The binder covered a surface of a HutD family protein from Burkholderiales made up mostly of β-strands and their connecting loops. This 65-residue minibinder laid its first strand between two target strands, rested its second helix against neighboring hydrophobic side chains, and paired its second strand with the target's N-terminal strand.

Target sequence: MKLISFDDLVATPWKNGGGVTRELACWPAGAALDDFLWRISIAEVNRSGPFSVFPGVDRVITLLEGDGMQLSFADGERHALTTPLLPYRFCGERNVNAQLAGAAS

Starting binder sequence: DDDDDDDDDDRRRRGLRFAIILQVDLLRYGPGYKRNRRFLDRLTKEISKSFRRFRRIVLFDLEQQ

Predicted structure:
Amino acid sequence: MKLISFDDLVATPWKNGGGVTRELACWPAGAALDDFLWRISIAEVNRSGPFSVFPGVDRVITLLEGDGMQLSFADGERHALTTPLLPYRFCGERNVNAQLAGAAS
Amino acid sequence: DDDDDDDDDDRRRRGLRFAIILQVDLLRYGPGYKRNRRFLDRLTKEISKSFRRFRRIVLFDLEQQ
């Protein structure tokens, strides 16, 4: 069993500037984003926008902190990721847009 | 009248809400898929709890075979 502080993880900004991702682990070790068997990461989403597409990957996302987001899939399916600690699974090849829940004006 | 906490610099662009999410990604047809899914589902629960309670991540059984 190993403990890692969230603040010690390396944050990698997204190309679109809408957030950062912190990778916790991947298998095989050192695998690229198109070459992993599995990958665990924490995303900090700061702006509404699309998720990356990962064809052939089963994705499970869980809200850890914040107000959550509404997921809108290209086929019209919608899901509210607003309950902390409740995992949601979707196919990585799907196009999905995340809209951050609740906005301060 | 403005929100007082967004006072002059976007508060690190926090005029909007944010979300921190755990992402667990598994190649659908890869070797050991069912075993890895069960392992990763357990790990998801443990990481979610430890992050929520302590802002720390518990990683167990991640050592390679």

All structures and changes in binding described here came from computational prediction, not from experiment. Each step mutated the binder and was compared with the current lead, initially the starting design.

## Step 1: Val58Tyr

Val58Tyr ranked about the same as the current lead and was not kept. In the binder's second strand, valine had touched target Met1, and tyrosine reached target Leu3 as well. The larger ring fitted without evident benefit.

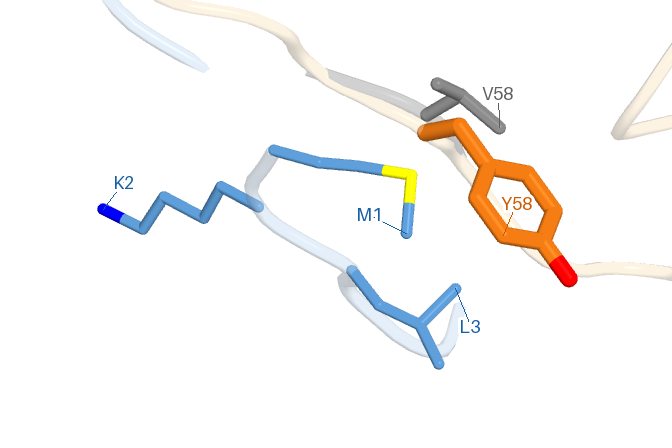
Val58Tyr beside target Met1, Lys2 and Leu3, with the old side chain gray, the new one orange and target residues blue. Dashes in these pictures mark polar contacts in a single prediction; the text goes by what most predictions agree on, which may be fewer bonds.

## Step 2: Gly15Val

Gly15Val left predicted binding essentially unchanged and was set aside. This loop glycine had only grazed target Ala104, and valine found no lasting partner. Nearby, binder Arg17 lost contact with target Ala101 and binder Phe18 lost its backbone hydrogen bond to target Asp67, at no apparent cost.

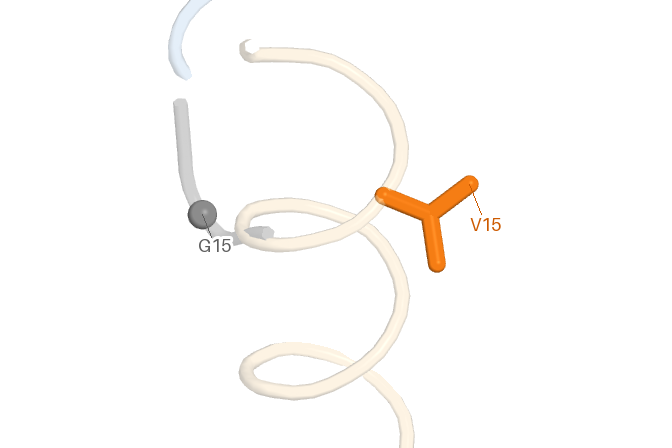
Gly15Val, with the old binder overlaid on the new pose and no target residue close enough to draw.

## Step 3: Tyr33His and Phe51Gln

Tyr33His with Phe51Gln was computed to be neutral, so the current lead stayed. Both positions lay in the second helix. Histidine preserved tyrosine's hydrogen bond to target Asp58, though not its packing, while glutamine still lay against target Phe6 and Leu64. Each replacement apparently did enough of its predecessor's job.

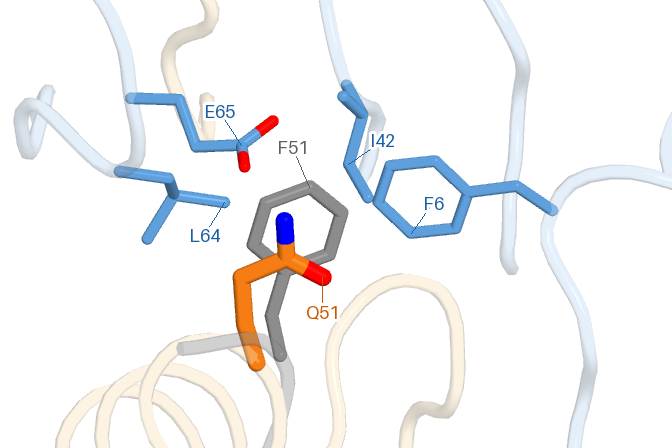
Phe51Gln among target Phe6, Ile42, Leu64 and Glu65.

## Step 4: Arg17Gln and Phe60Tyr

The variant with Arg17Gln and Phe60Tyr ranked far worse and was rejected. In the loop before the first strand, arginine had rested against target Ala101 and Gly102. The pose shifted, and glutamine settled by target Gly66, Asp67, Gly68 and Leu100, taking over the backbone hydrogen bond to target Val45 from binder Ala19. Position 60, in the second strand, still touched target Met1. The strand appeared to have slipped out of register, although neither mutation was tested alone.

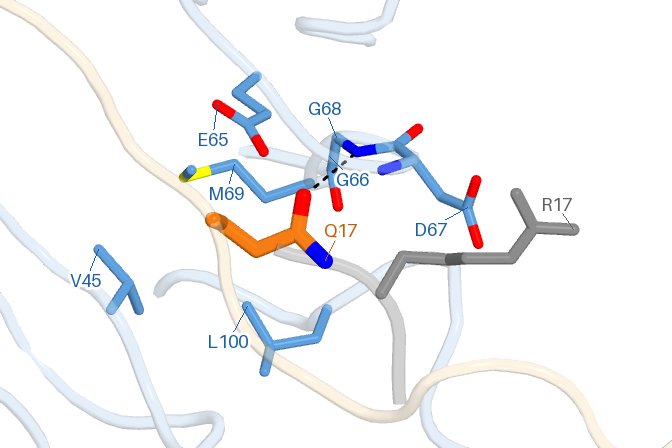
Arg17Gln near target Val45, Gly66, Asp67, Gly68 and Leu100, with the old binder overlaid on the new pose.

## Step 5: Phe39Leu and Phe60Met

With Phe39Leu and Phe60Met, the binder was about as likely to bind, by the model, and the pair was not adopted. Phe39, in the second helix, had only brushed target Trp38, and leucine made no stable contact. Methionine at position 60 kept just a marginal contact with target Met1. Neither ring seemed essential in this design.

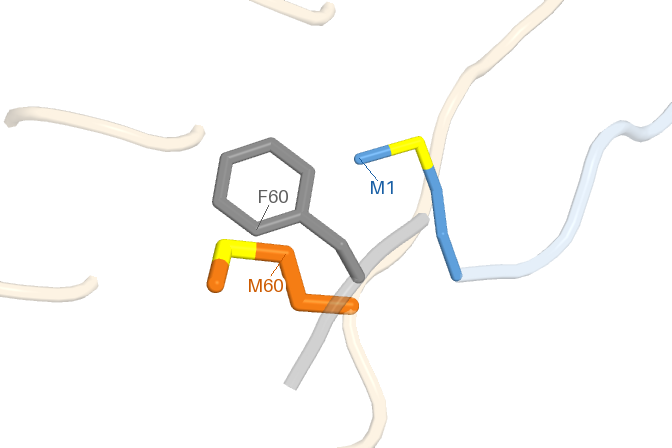
Phe60Met next to target Met1.

## Step 6: Leu40Tyr

Leu40Tyr gave a poorer predicted binder and was discarded. Both side chains reached from the second helix to target Trp38 and Ile40, so the contacts did not explain the decline. A rigid ring with a polar hydroxyl may have suited this hydrophobic patch less well than leucine.

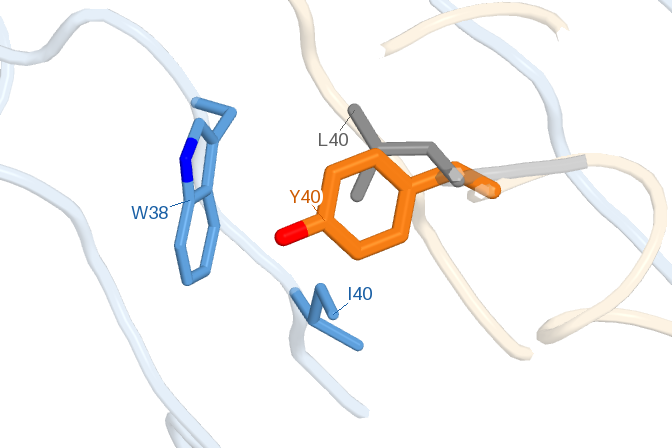
Leu40Tyr against target Trp38 and Ile40.

## Step 7: Leu22Val and Leu27Arg

Combining Leu22Val and Leu27Arg was computed to be strongly unfavorable, and the current lead stood. In the first strand, Leu22 had paired with the backbone of target Thr62 and touched target Leu64, while Leu27 had paired with and leaned against target Leu37. After a shift in pose, Val22 paired with target Val60 and touched target Ile40, and Arg27 lay by target Pro55 and Gly56. Because target Val60 had been the partner of binder Val24, the strand seemed to have slid by two residues. Either mutation could have been responsible.

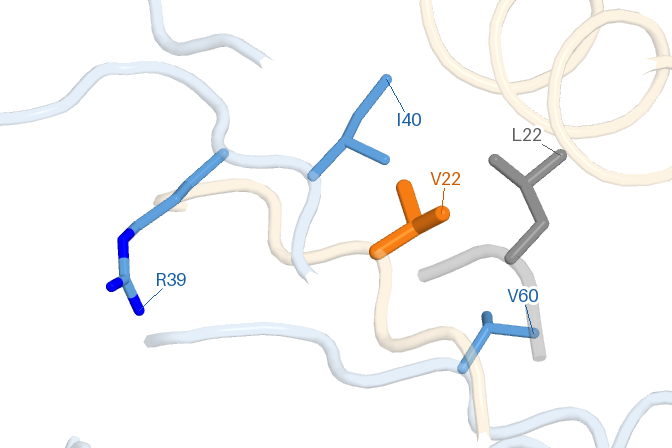
Leu22Val near target Arg39, Ile40 and Val60, with the old binder overlaid on the new pose.

## Step 8: Ile20Val

Ile20Val ranked better and became the current lead. This first-strand residue kept its backbone hydrogen bonds and packing with target Leu64 and Glu65, but no longer touched target Glu44. Elsewhere, binder Phe51 reached target Ile42, binder Asp41 formed a salt bridge with target Arg89, and backbone pairing with the target's N-terminal segment rearranged. Valine retains the β-branching that favors strands, and its smaller size may have let the binder settle more comfortably.

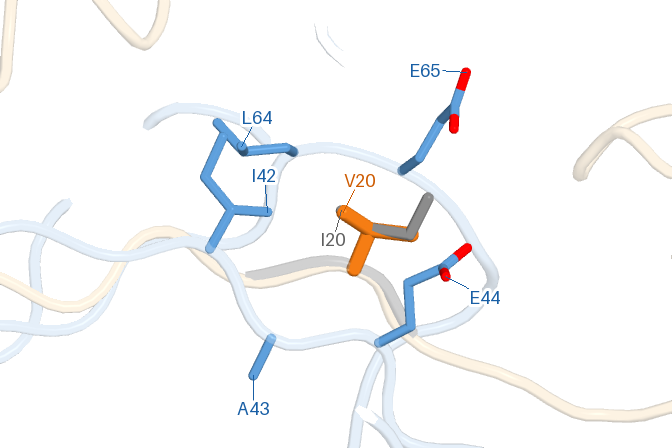
Ile20Val among target Ile42, Ala43, Glu44, Leu64 and Glu65.

## Step 9: Phe39Leu

Phe39Leu, now alone, made the binder less likely to bind, by the model, and was dropped. In the current lead, the phenylalanine rested against target Trp38, and leucine lost that contact. The ring had barely reached this tryptophan before step 5, which may explain why the same mutation, paired with Phe60Met, had been tolerated then.

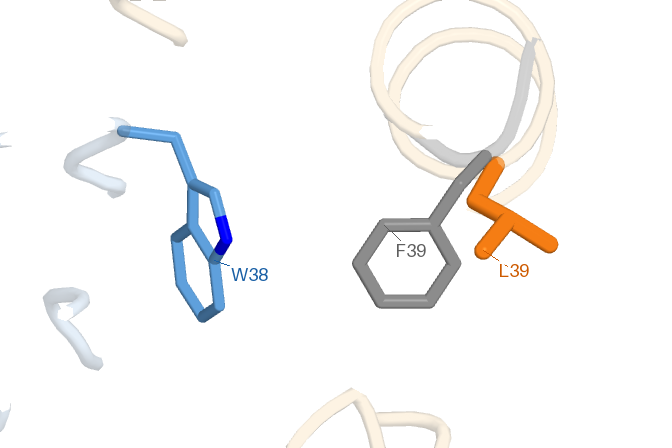
Phe39Leu beside target Trp38.

## Step 10: Phe51Ser

Phe51Ser ranked worse and was not retained. Phenylalanine had extended from the second helix to target Phe6, Ile42 and Leu64, none of which serine held. Binder Ile47 also lost contact with target Leu24. Since glutamine had been tolerated in step 3, this site probably needed reach more than aromaticity.

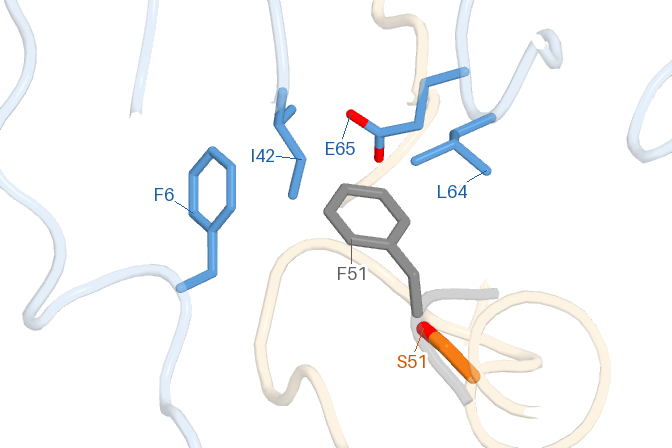
Phe51Ser facing target Phe6, Ile42, Leu64 and Glu65.

## Step 11: Asp61Met

Asp61Met made no appreciable difference to the ranking and was not carried forward. Both residues touched target Met1 from the loop after the second strand, suggesting that this peripheral contact was indifferent to the exchange of charge for hydrophobicity.

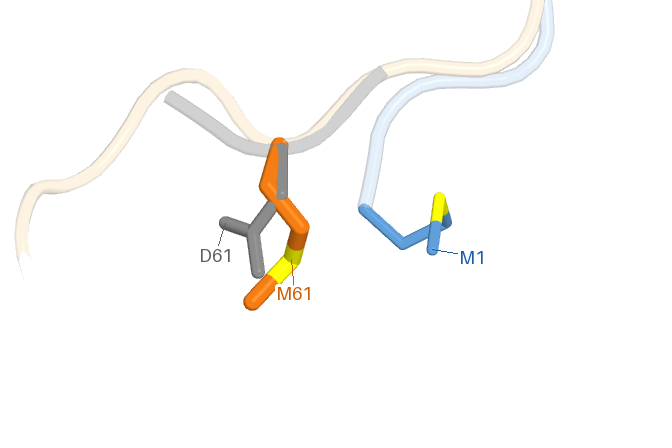
Asp61Met next to target Met1.

## Step 12: Asp41Val and Leu62Met

Together, Asp41Val and Leu62Met were computed to be unfavorable and were rejected. Valine could not maintain the salt bridge from the second helix to target Arg89, and methionine, in the C-terminal loop, lost leucine's contact with target Lys2. Neither found a new partner, and either loss could have mattered.

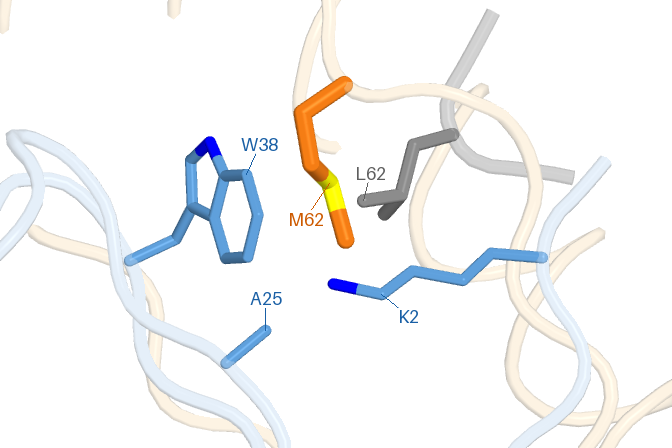
Leu62Met near target Lys2, Ala25 and Trp38.

## Step 13: Gln23Ala and Leu27Arg

Gln23Ala plus Leu27Arg produced a much poorer predicted binder, which was discarded. Gln23, midway along the first strand, had paired with the backbone of target Ser41 and used its amide to hydrogen-bond to target Ser41 and Arg59. Alanine, lacking that amide, instead paired with target Arg39 and touched target Phe36, again suggesting a slipped strand. Arg27 gave up leucine's hold on target Leu37 and lay against target Gly56. The individual effects were not separated.

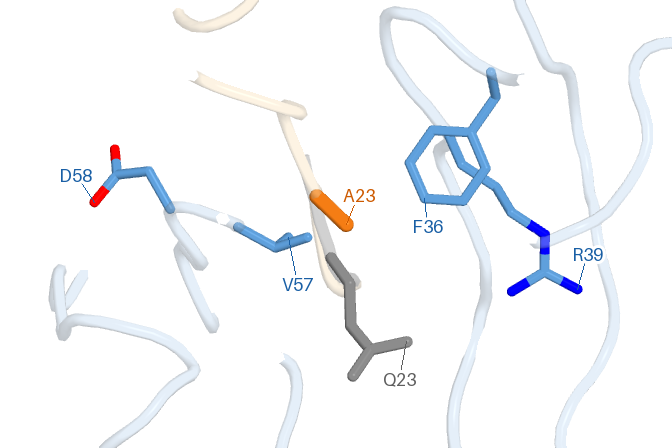
Gln23Ala near target Phe36, Arg39, Val57 and Asp58, with the old binder overlaid on the new pose.

## Step 14: Tyr33Ala and Asn36Glu

Tyr33Ala with Asn36Glu ranked worse, leaving the current lead in place. In the second helix, alanine removed the hydrogen bond to target Asp58, while glutamate touched target Trp38 as asparagine had. The lost bond, which histidine had preserved in step 3, was a plausible cause, but the added negative charge could also have contributed.

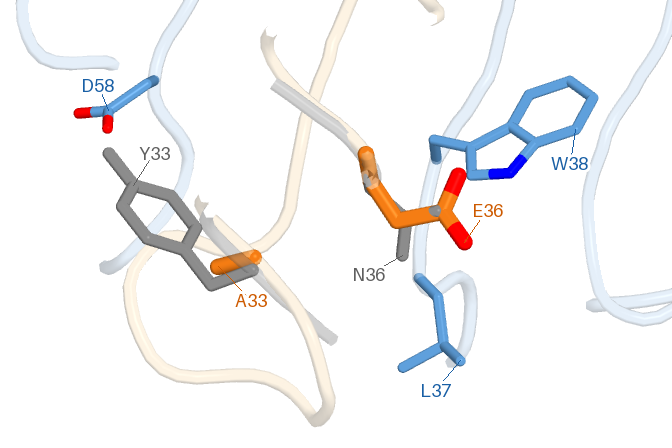
Tyr33Ala and Asn36Glu by target Leu37, Trp38 and Asp58.

## Step 15: Leu27Met and Tyr33Phe

By the model, Leu27Met with Tyr33Phe was far less likely to bind, and it was not kept. Methionine lost both the backbone pairing and the packing with target Leu37, and only skimmed target Gly56. Phenylalanine, without a hydroxyl, could not hydrogen-bond to target Asp58. Both losses fell at the same end of the interface and may have loosened it jointly.

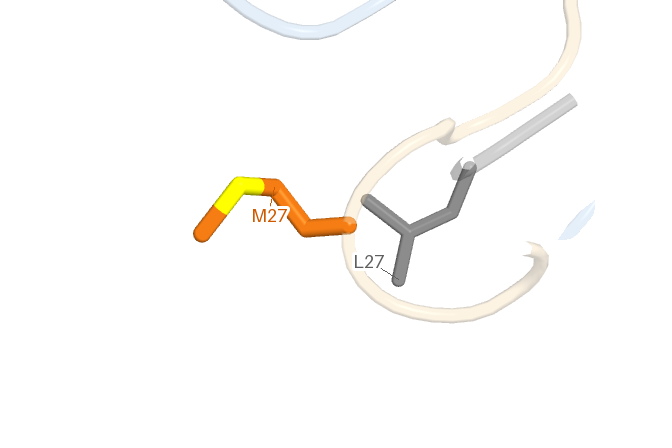
Leu27Met, with the old binder overlaid on the new pose and no target residue close enough to draw.

## Step 16: Ile21Ala and Glu63Asn

Ile21Ala with Glu63Asn gave a better predicted binder and became the current lead. In the first strand, alanine kept the backbone hydrogen bond to target Ala43 but traded isoleucine's packing against target Ala43, Leu63 and Met69 for contact with target Ile61. Binder Gln23 regained its contact with target Ala43. Position 63, in the C-terminal loop, had no lasting target contact before or after. Relief of crowding around the strand was a possible explanation, although an indirect effect of removing the glutamate's charge could not be excluded.

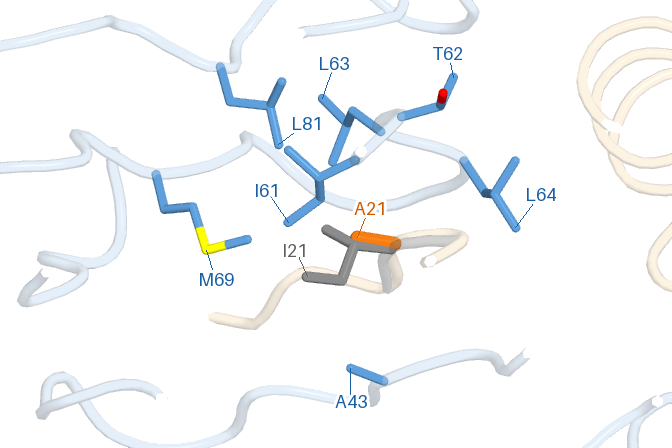
Ile21Ala among target Ala43, Ile61, Thr62, Leu63, Leu64, Met69 and Leu81.

## Step 17: Arg28Lys and Ile57Leu

The pair Arg28Lys and Ile57Leu was computed to be unfavorable and was set aside. Just beyond the first strand, arginine had formed salt bridges with target Asp58 and Glu93 and a hydrogen bond to the backbone of target Val57. Lysine stayed in place and kept the bridge to Glu93 but lost the other two interactions, consistent with its single amino group serving fewer partners than a guanidinium. In the second strand, position 57 moved from target Leu3 to Ser5, which may also have been costly.

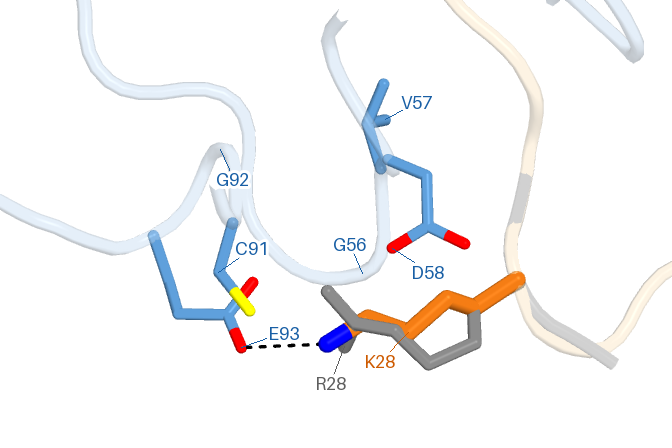
Arg28Lys among target Gly56, Val57, Asp58, Cys91, Gly92 and Glu93.

## Step 18: Phe18Asp

Phe18Asp ranked level with the current lead and was not adopted. The loop phenylalanine had lain against target Glu65 and Gly66, whereas aspartate touched target Asn46 and came close to the like-charged target Glu44. A new salt bridge between binder Arg17 and target Asp67 may have offset that repulsion.

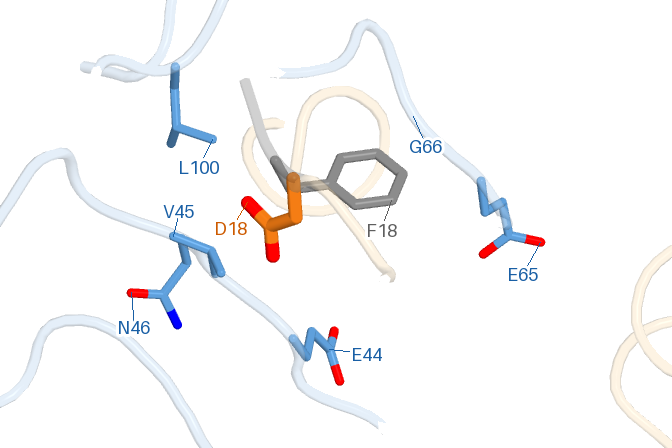
Phe18Asp near target Glu44, Val45, Asn46, Glu65, Gly66 and Leu100.

## The final design and the target's preferences

The best design was that of step 16, carrying Ile20Val, Ile21Ala and Glu63Asn. It ranked far better than the starting design, and its interface was predicted with confidence.

Final binder sequence: DDDDDDDDDDRRRRGLRFAVALQVDLLRYGPGYKRNRRFLDRLTKEISKSFRRFRRIVLFDLNQQ

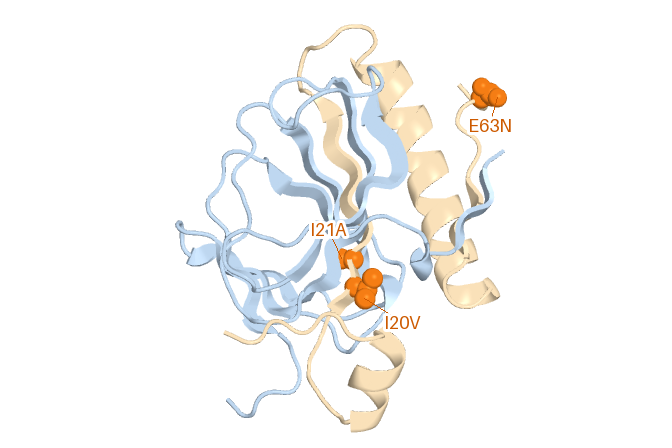
The final complex, with the target pale blue, the binder pale orange and side chains that differ from the start as orange spheres.

The predictions favored a binder strand, Ala19 to Leu27, held in register between the target's Leu37–Val45 and Asp58–Glu65 segments. Compact side chains suited it at position 20, where valine outranked isoleucine, and probably at position 21, where alanine arrived with a second mutation. Polar contacts in the favored design included binder Gln23 with target Ser41 and Arg59, and binder Arg28 with target Asp58 and Glu93.

On the helix, the predictions favored phenylalanine at 39 against target Trp38, leucine over tyrosine at 40, and a side chain at 51 long enough to reach target Phe6 and Leu64. Paired mutations also pointed to a hydrogen-bond donor at 33 for target Asp58 and, more tentatively, an acid at 41 for target Arg89. Binder positions 15, 18, 58 and 61 tolerated the substitutions tried without predicted gain.

The changes to avoid were chiefly those that accompanied displacement of the first strand. Every variant lacking Leu27 ranked far worse, as did the one lacking Arg17, although each carried a second mutation. Overall, the predictions favored preserving both ends of this strand and the polar contacts around target Asp58 over adding bulk at the interface.